# Designing an antibody Fv against archaeal Alba

The target is the archaeal DNA/RNA-binding protein Alba: MSAQPSSIYIGKKPLLNYVLAAMINFNSGVDTVILKARGNMIGKAVDVARMVIERMLNTVKIEDIKIDSEFIEQEGGGKRRVSTIEITLKHELA

The starting Fv, with heavy (HC) and light (LC) chains each numbered sequentially: VH: QVQLQESGPGLVKPSETLSLTCTVSGGSLSNALWSWVRQPPGKGLEWIGYINYKGRTNYNPSLKSRLTISVDMSKSQFSLTLSSATAADTAVYYCARFDLSGPVIFFDYWGQGTLVTVSS VL: DIVMTQSPLSLPVTPGEPASISCRSSQSLLSPFGLNLLAWYLQKPGQSPQLLIYLVSNRFSGVPDRFSGSGSGTDFTLKISRVEAEDVGVYYCMQALDLPYTFGQGTRLEIK

In silico complex, binder last:
């Protein structure tokens, strides 16, 4: 019966779209948001996390960071391994 | 792929309670504000309210005193009740997902809509 | 409540010609992050609304590139570069800056 925490998959759209999504999640009353990214989007996920923390006046903290890998399909066939990140943000009352 | 479907009685007597359920399939309830929007015949769209997966709600102030939105996580459903129905409540009722997974952050999936008639 | 006002309310267009729909809000839709929280929807006859444009100018998945959006603050425009028969329906702008979320009154596009 439990629901998974809200997850935001970081992609190629502007950085602020993902920051806004995270902040709307927290403002809707959830206390946990997970930023997920892979490959060349990992740095962007870190940037999103830092901006969310800054914009929420440090009431949001990084609870956990999980680094792993997965296979993705390449054009033309075959697979390659890419790095993944999951950054768990927690909104805590001061 | 996320799909939404409204269900409930199509006819409601004045002063009785209008009640609808939206069934969600093909995705998690945790990445959205699960919303109701209505459209009187031949007229525009009016946002009714939303609920998130934790049960937190926000209601259109014009309806708030008569309105309850609830969620049943075990059935992947969310529901609308609107008490003391009048002819002004006759409309097509849509359930819709307000996306919070980014980057869209607007209503991206809608049910097919269901007409509810409040006969006077 | 933020009032959304569309013009024109009725828009007959010859196929292949451009179309333009204006949407004005009673307050700026600019969020503190510099993003204007404005979307455009199309409701084809007998169908549910479908998202066309989000955050002023971003086309939703599957939306043809003949649709474009622009504007900022209180003044926004949806343009169709070459109207096709499948574009008929009612177009709505919507703001998501403040609750309650509000829609424009709609613009009915018809082929003449």
């Amino acid at each position: 019966m439990s629901a998974q925490p809200s997850s935001i998959y970081i992609g190629k759209k502007p950085l602020l779209n993902y920051v806004l999504a995270a902040m709307i999640n927290f403002n809707s009353g959830v206390d946990t948001v997970i930023l997920k990214a892979r490959g060349n989007m990992i740095g962007k996920a870190v940037d999103v996390a830092r901006m969310v923390i800054e914009r929420m006046l440090n009431t949001v903290k990084i609870e956990d960071i999980k680094i792993d890998s997965e296979f993705i399909e390449q054009e033309g066939g075959g697979k390659r391994r890419v790095s993944t990140i999951e950054i768990t943000l927690k909104h805590e009352l001061a | 792929q996320v799909q939404l479907q409204e269900s409930g009685p199509g006819l409601v007597k004045p002063s009785e309670t209008l009640s609808l359920t939206c069934t969600v399939s093909g995705g998690s309830l945790s990445n959205a504000l699960w919303s109701w929007v209505r459209q009187p015949p031949g007229k525009g769209l009016e946002w009714i309210g939303y609920i998130n997966y934790k049960g937190r709600t926000n209601y259109n102030p014009s309806l708030k005193s008569r309105l309850t939105i609830s969620v049943d996580m075990s059935k992947s459903q969310f529901s609308l009740t609107l008490s003391s129905a009048t002819a002004a409540d006759t409309a097509v009722y849509y359930c819709a997902r307000f996306d919070l997974s980014g980057p869209v952050i607007f209503f991206d999936y809608w049910g097919q809509g269901t007409l509810v008639t409040v006969s006077s | 409540d933020i009032v959304m006002t569309q013009s024109p309310l009725s828009l007959p267009v010859t196929p292949g010609e451009p179309a333009s729909i204006s949407c004005r809000s009673s307050q700026s839709l600019l969020s503190p992050f510099g993003l204007n929280l404005l979307a455009w929807y199309l409701q084809k006859p007998g169908q549910s609304p479908q998202l066309l444009i989000y955050l002023v100018s971003n086309r939703f998945s599957g939306v043809p590139d003949r649709f474009s959006g622009s504007g900022s603050g209180t003044d926004f425009t949806l343009k169709i570069s070459r109207v096709e028969a499948e574009d008929v329906g009612v177009y709505y702008c919507m703001q998501a800056l403040d609750l309650p979320y509000t829609f424009g009154q709609g613009t009915r596009l018809e082929i003449k």

Every structure and binding outcome here comes from computation, not experiment.

## 1. HC p.Ile105Met and LC p.Leu35Asn

In the starting design, our first reference, HC Ile105 in CDR-H3 rests against Alba's helical Leu20, Ala21 and Ile24. LC Leu35 in CDR-L1 meets Alba Leu16 and Leu20.

The variant is expected to be a much weaker binder and is discarded. It cannot be placed reliably on Alba. A flexible methionine and a polar asparagine may suit this hydrophobic surface poorly, though their effects cannot be separated.

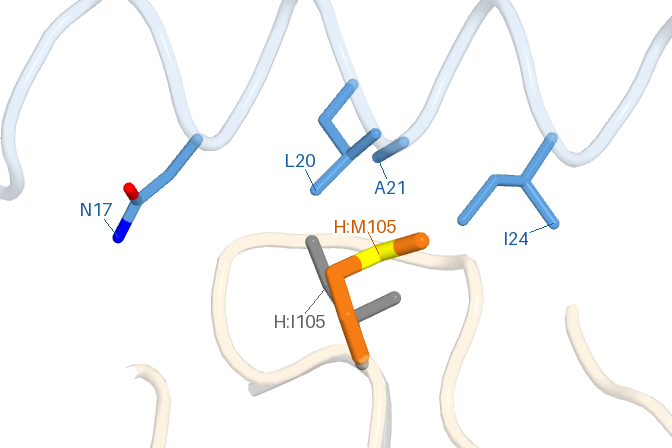
HC p.Ile105Met, old side chain gray and new orange, with Alba Asn17, Leu20, Ala21 and Ile24 in blue. These views use one predicted model apiece and draw its polar contacts as dashes; only those that persist from model to model count as bonds in the text.

## 2. HC p.Lys54Ile and HC p.Val104Thr

HC Lys54 in CDR-H2 forms a salt bridge with Alba Asp31, while HC Val104 in CDR-H3 has no stable target contact.

A large predicted gain makes this the new reference. HC Ile54 lies against Alba Val30, HC Thr104 remains unengaged, and HC Arg56 loses its contacts with Alba Gly29. Nonpolar packing may be worth more here than the salt bridge, although the threonine could contribute indirectly.

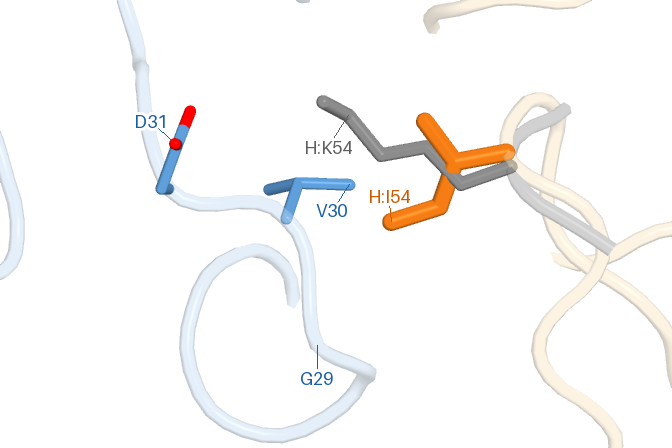
HC p.Lys54Ile with Alba Gly29, Val30 and Asp31.

## 3. HC p.Ile54Phe and HC p.Leu100Glu

HC Ile54 touches Alba Val30. HC Leu100 in CDR-H3 sits against Alba Ile24 and Asn25, its backbone hydrogen-bonding to the latter.

The pair is predicted to be strongly deleterious, so the reference stands. No dependable binding geometry emerges. Burying a charge against the helix is a plausible cause, and the bulkier phenylalanine may also interfere.

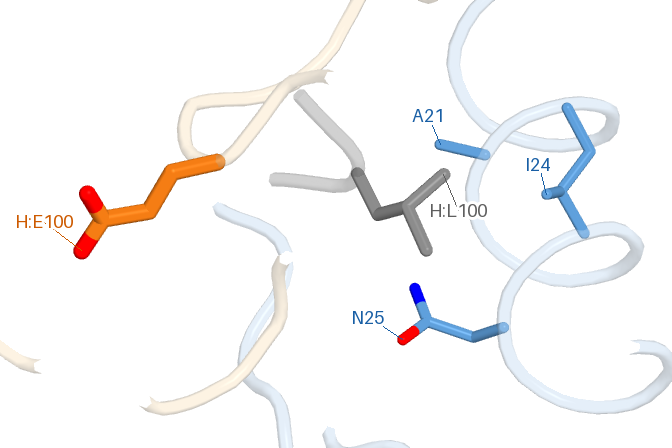
HC p.Leu100Glu laid onto the reference pose, with Alba Ala21, Ile24 and Asn25.

## 4. HC p.Phe98Ile and HC p.Ser101Thr

Both positions lie in CDR-H3. HC Phe98 makes no lasting target contact, and HC Ser101 only grazes Alba's strand at Ser7, Ile8 and Tyr9.

By the model, this variant is much less likely to bind, and it is dropped. Yet HC Thr101 gains packing and a backbone-to-backbone hydrogen bond with Alba Tyr9, so the contacts do not explain the result. Perhaps HC Phe98 supports the loop's shape, or threonine's branching strains it.

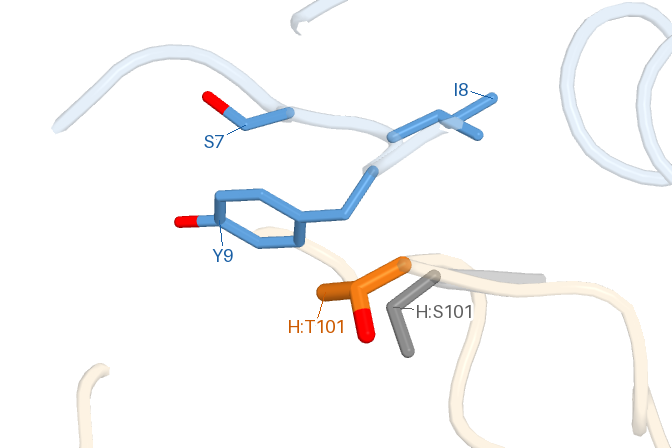
HC p.Ser101Thr beside Alba Ser7, Ile8 and Tyr9.

## 5. HC p.Ile105Val and LC p.Pro32Phe

In the current reference, HC Ile105 contacts Alba Asn17, Leu20 and Ala21. LC Pro32 in CDR-L1 just brushes Alba Arg55.

The substitutions are predicted to be beneficial, and both carry forward. HC Val105 still meets Alba Leu20 and Ala21, while LC Phe32 reaches Alba Met23. The backbones of HC Ser101 and Pro103 gain hydrogen bonds to Alba Tyr9 and Asn17, respectively, although LC Phe33 loses Alba Arg55. The smaller valine may let CDR-H3 settle closer while the new ring extends hydrophobic coverage.

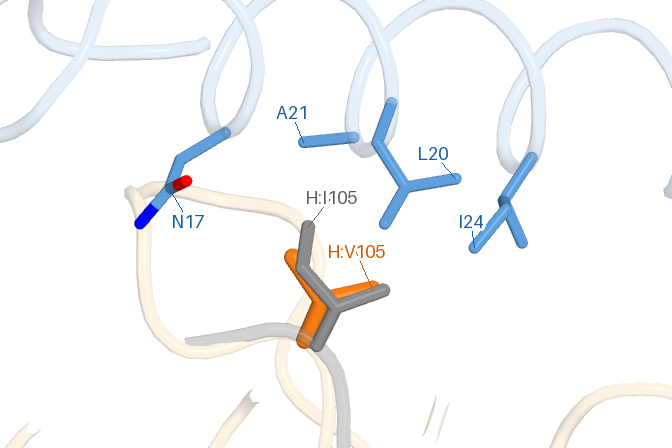
HC p.Ile105Val with Alba Asn17, Leu20, Ala21 and Ile24.

## 6. HC p.Leu33Phe and LC p.Asn58Lys

HC Leu33 in CDR-H1 lightly touches Alba Ile24 and Ser28. LC Asn58 in CDR-L2 has marginal contact with Alba Pro14.

The outcome is a large predicted loss, and neither substitution is kept. The modelled complex is too uncertain to supply contacts. There may be no room for a ring beside the helix, or the added charge may be unfavorable.

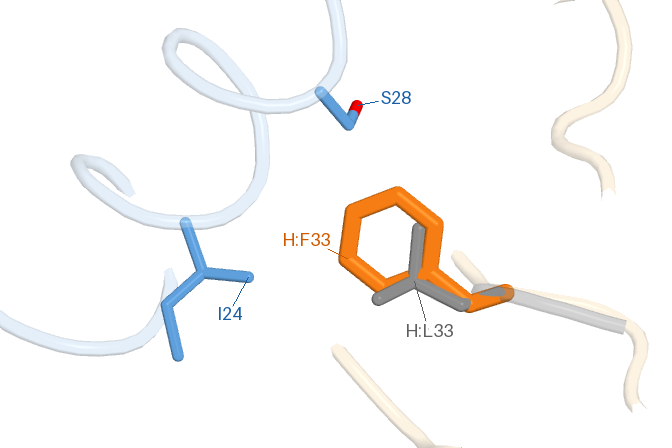
HC p.Leu33Phe overlaid on the reference pose, with Alba Ile24 and Ser28.

## 7. HC p.Ser101Phe and LC p.Phe32Met

HC Ser101 shares a backbone hydrogen bond with Alba Tyr9, and LC Phe32 leans on Alba Met23.

Predicted to be highly damaging, the pair is rejected. The model finds no trustworthy arrangement. Backbone pairing requires a close approach that phenylalanine could obstruct, though removing the LC ring may matter too.

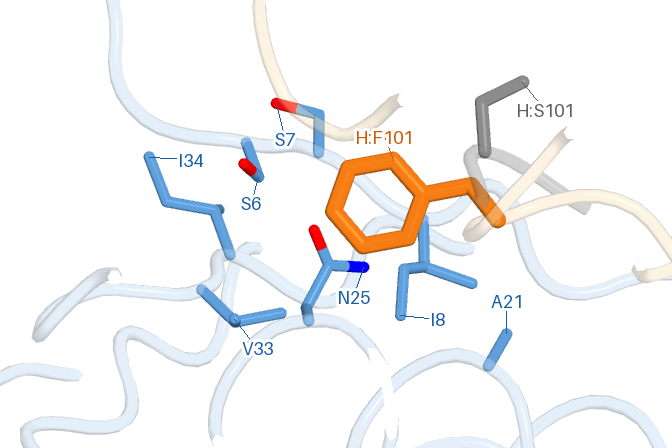
HC p.Ser101Phe laid onto the reference pose, amid Alba residues including Ser7, Ile8, Ala21 and Asn25.

## 8. LC p.Leu35Asn and LC p.Tyr54Ser

LC Leu35 covers Alba Leu16 and Leu20, while framework residue LC Tyr54 skims Alba Lys13 and Asn17.

This variant is expected to be a far weaker binder, leaving the reference unchanged. LC Asn35 retains only Alba Leu20, and LC Ser54 makes no persistent contact. HC Ser101 loses its bond to Alba Tyr9. New contacts from LC Phe33 to Alba Arg55 and LC Leu37 to Alba Leu20 apparently cannot compensate. Both variants containing LC Asn35 fare badly, suggesting a need for a hydrophobic residue, although neither isolates it.

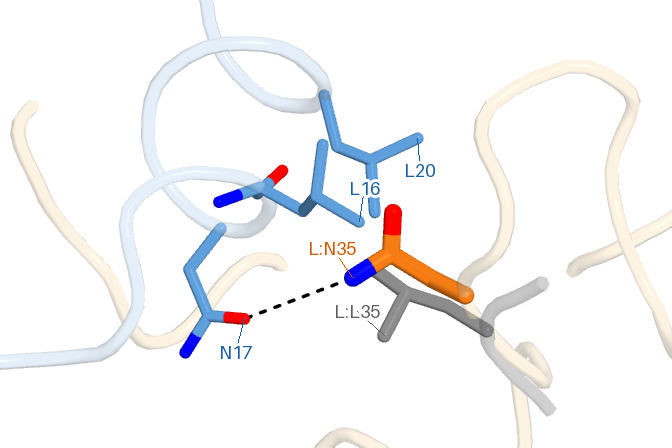
LC p.Leu35Asn with Alba Leu16, Asn17 and Leu20.

## 9. HC p.Asn31Asp and HC p.Pro103Gly

HC Asn31 in CDR-H1 hydrogen-bonds to the backbone of Alba Ser7. HC Pro103 in CDR-H3 nestles against Alba Lys13, Asn17 and Tyr18, bonding to that asparagine through its backbone.

The combination is predicted to be advantageous and becomes the reference. HC Gly103 keeps the bond to Alba Asn17, while Alba Lys13 gains a hydrogen bond from the HC Gly102 backbone and packing from LC Tyr54. HC Asp31 only grazes Alba Ser7 and Tyr9, and HC Leu100 loses its bond to Alba Asn25. Glycine's freedom may let the loop fit better, but the aspartate's share is unknown.

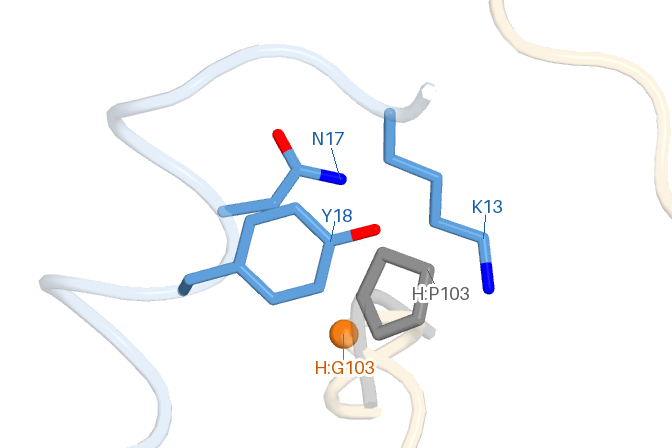
HC p.Pro103Gly beside Alba Lys13, Asn17 and Tyr18.

## 10. HC p.Ser101Thr and LC p.Leu37Met

HC Ser101 now rests on Alba Tyr9 as well as pairing with its backbone. LC Leu37 in CDR-L1 scarcely reaches Alba Leu20.

A predicted loss follows, and the reference holds. HC Thr101 keeps the hydrogen bond but shifts its packing to Alba Ser7, while LC Met37 engages Alba Leu20. These contacts offer no clear explanation. Threonine also appears in variant 4, hinting that branching is unwelcome here.

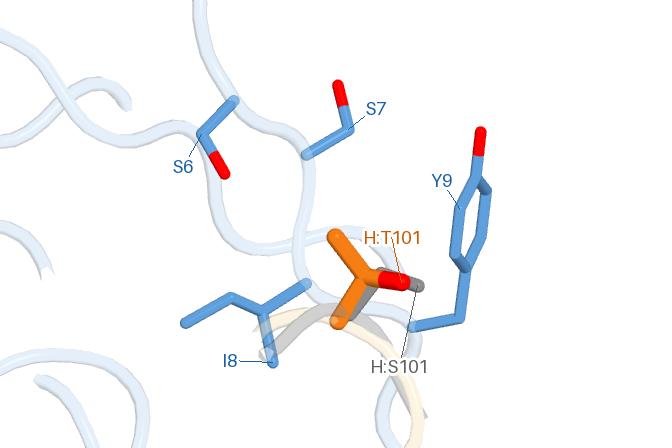
HC p.Ser101Thr with Alba Ser6, Ser7, Ile8 and Tyr9.

## 11. HC p.Gly103Ala and LC p.Leu97Ser

The HC Gly103 backbone hydrogen-bonds to Alba Asn17. LC Leu97 in CDR-L3 has no consistent target partner.

Together the substitutions are predicted to be neutral, and they are not adopted. HC Ala103 exchanges the hydrogen bond for packing against Alba Asn17 and Tyr18, plausibly an even trade.

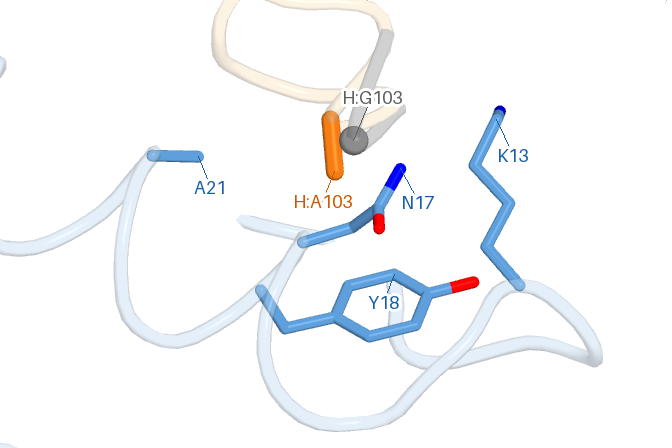
HC p.Gly103Ala with Alba Lys13, Asn17, Tyr18 and Ala21.

## 12. HC p.Tyr53Phe and LC p.Leu37Tyr

HC Tyr53 in CDR-H2 lies against Alba Ala3 and Val30, and LC Leu37 brushes Alba Leu20.

The model makes this variant far less likely to bind, so it is set aside. HC Phe53 keeps both partners and LC Tyr37 meets Alba Leu20, leaving the result unexplained by contacts. The LC ring might crowd neighboring loops, or the missing HC hydroxyl might matter.

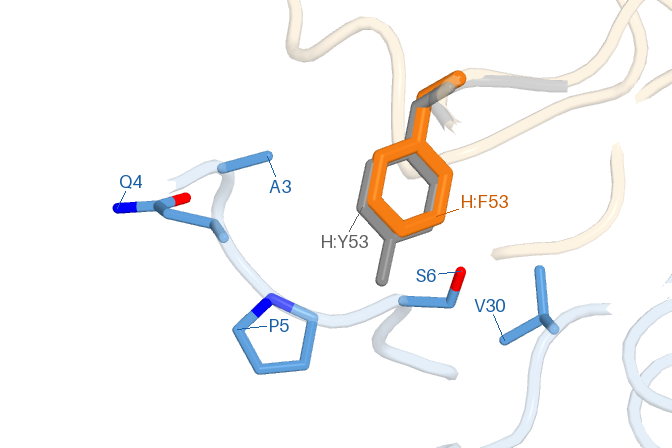
HC p.Tyr53Phe with Alba Ala3 through Ser6 and Val30.

## 13. HC p.Leu100Asp and LC p.Phe33Arg

HC Leu100 contacts Alba Ile24 and Asn25. LC Phe33 in CDR-L1 spans Alba Leu20, Met23 and Arg55.

These substitutions are predicted to be severely deleterious and are discarded. No reliable complex results. Both put charge against largely nonpolar surface, where shedding water is probably costly, echoing the glutamate in variant 3.

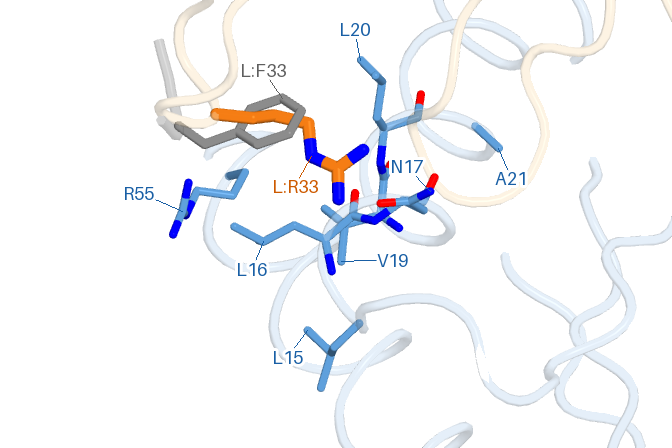
LC p.Phe33Arg overlaid on the reference pose, near Alba residues including Leu16, Val19, Leu20 and Arg55.

## 14. HC p.Gly103Trp and LC p.Phe33Gln

HC Gly103 bonds to Alba Asn17, while LC Phe33 covers Alba Leu20, Met23 and Arg55.

The predicted loss is large, and the reference stays. With the variant's placement uncertain, two causes remain plausible: tryptophan may overfill a site that accepts glycine, alanine and proline, and glutamine may sacrifice the ring's hydrophobic packing.

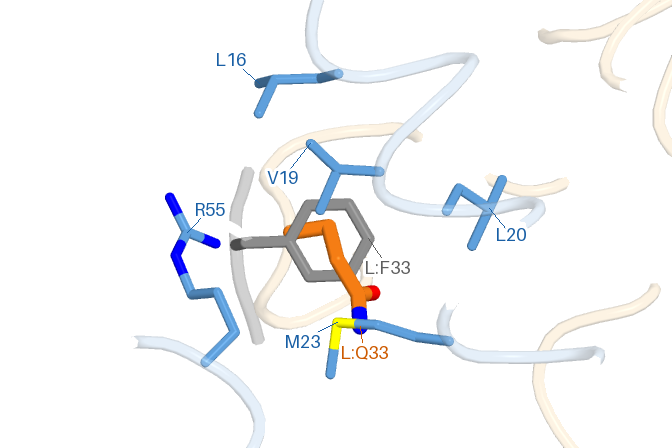
LC p.Phe33Gln with Alba Leu16, Val19, Leu20, Met23 and Arg55.

## 15. HC p.Ile54Met and HC p.Gly102Ser

HC Ile54 rests on Alba Val30, and the backbone of HC Gly102 in CDR-H3 hydrogen-bonds to Alba Lys13.

The pair is predicted to be tolerated, with no clear gain, and is not retained. Both contacts survive. HC Ser30 and Asp31 gain hydrogen bonds to the backbones of Alba Pro5 and Ser7, respectively, while LC Phe33 loses Alba Arg55. Each replacement seems able to do its predecessor's job.

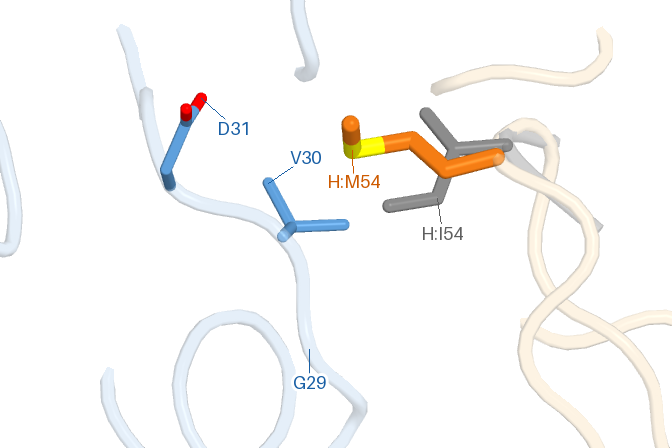
HC p.Ile54Met with Alba Gly29, Val30 and Asp31.

## The final design and what Alba wants

Variant 9 is the best design and is expected to be a much stronger binder than the start. It carries HC p.Asn31Asp, p.Lys54Ile, p.Pro103Gly, p.Val104Thr and p.Ile105Val, plus LC p.Pro32Phe.

Its sequence is: VH: QVQLQESGPGLVKPSETLSLTCTVSGGSLSDALWSWVRQPPGKGLEWIGYINYIGRTNYNPSLKSRLTISVDMSKSQFSLTLSSATAADTAVYYCARFDLSGGTVFFDYWGQGTLVTVSS VL: DIVMTQSPLSLPVTPGEPASISCRSSQSLLSFFGLNLLAWYLQKPGQSPQLLIYLVSNRFSGVPDRFSGSGSGTDFTLKISRVEAEDVGVYYCMQALDLPYTFGQGTRLEIK

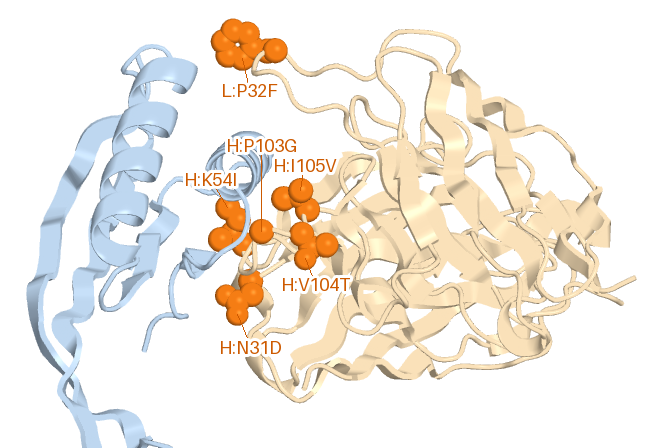
The final complex, with Alba pale blue, the Fv pale orange and side chains that differ from the start as orange spheres.

Because substitutions come in pairs, preferences at single positions remain inferences. The predictions favor hydrophobic coverage of Alba's helix from Leu16 to Asn25, supplied by HC Leu100, a compact HC Val105, LC Phe33 and LC Leu35. At Alba Val30, they favor isoleucine or methionine at HC 54, beside HC Tyr53. Hydrogen bonds from HC Ser30 to Alba Gln4 and Ser6, and from HC Asn52 to Alba Ser28, are retained but untested.

In CDR-H3, the predictions favor small residues whose backbones can reach Alba Tyr9, Lys13 and Asn17: serine at HC 101, glycine or serine at HC 102, and glycine at HC 103, where alanine can offer packing instead. They disfavor charge at HC 100, polar replacements for LC Phe33 or Leu35, and large rings at HC 101 or 103. More tentatively, they favor keeping HC Phe98 and LC Tyr54 and avoiding extra bulk at HC 33 and LC 37.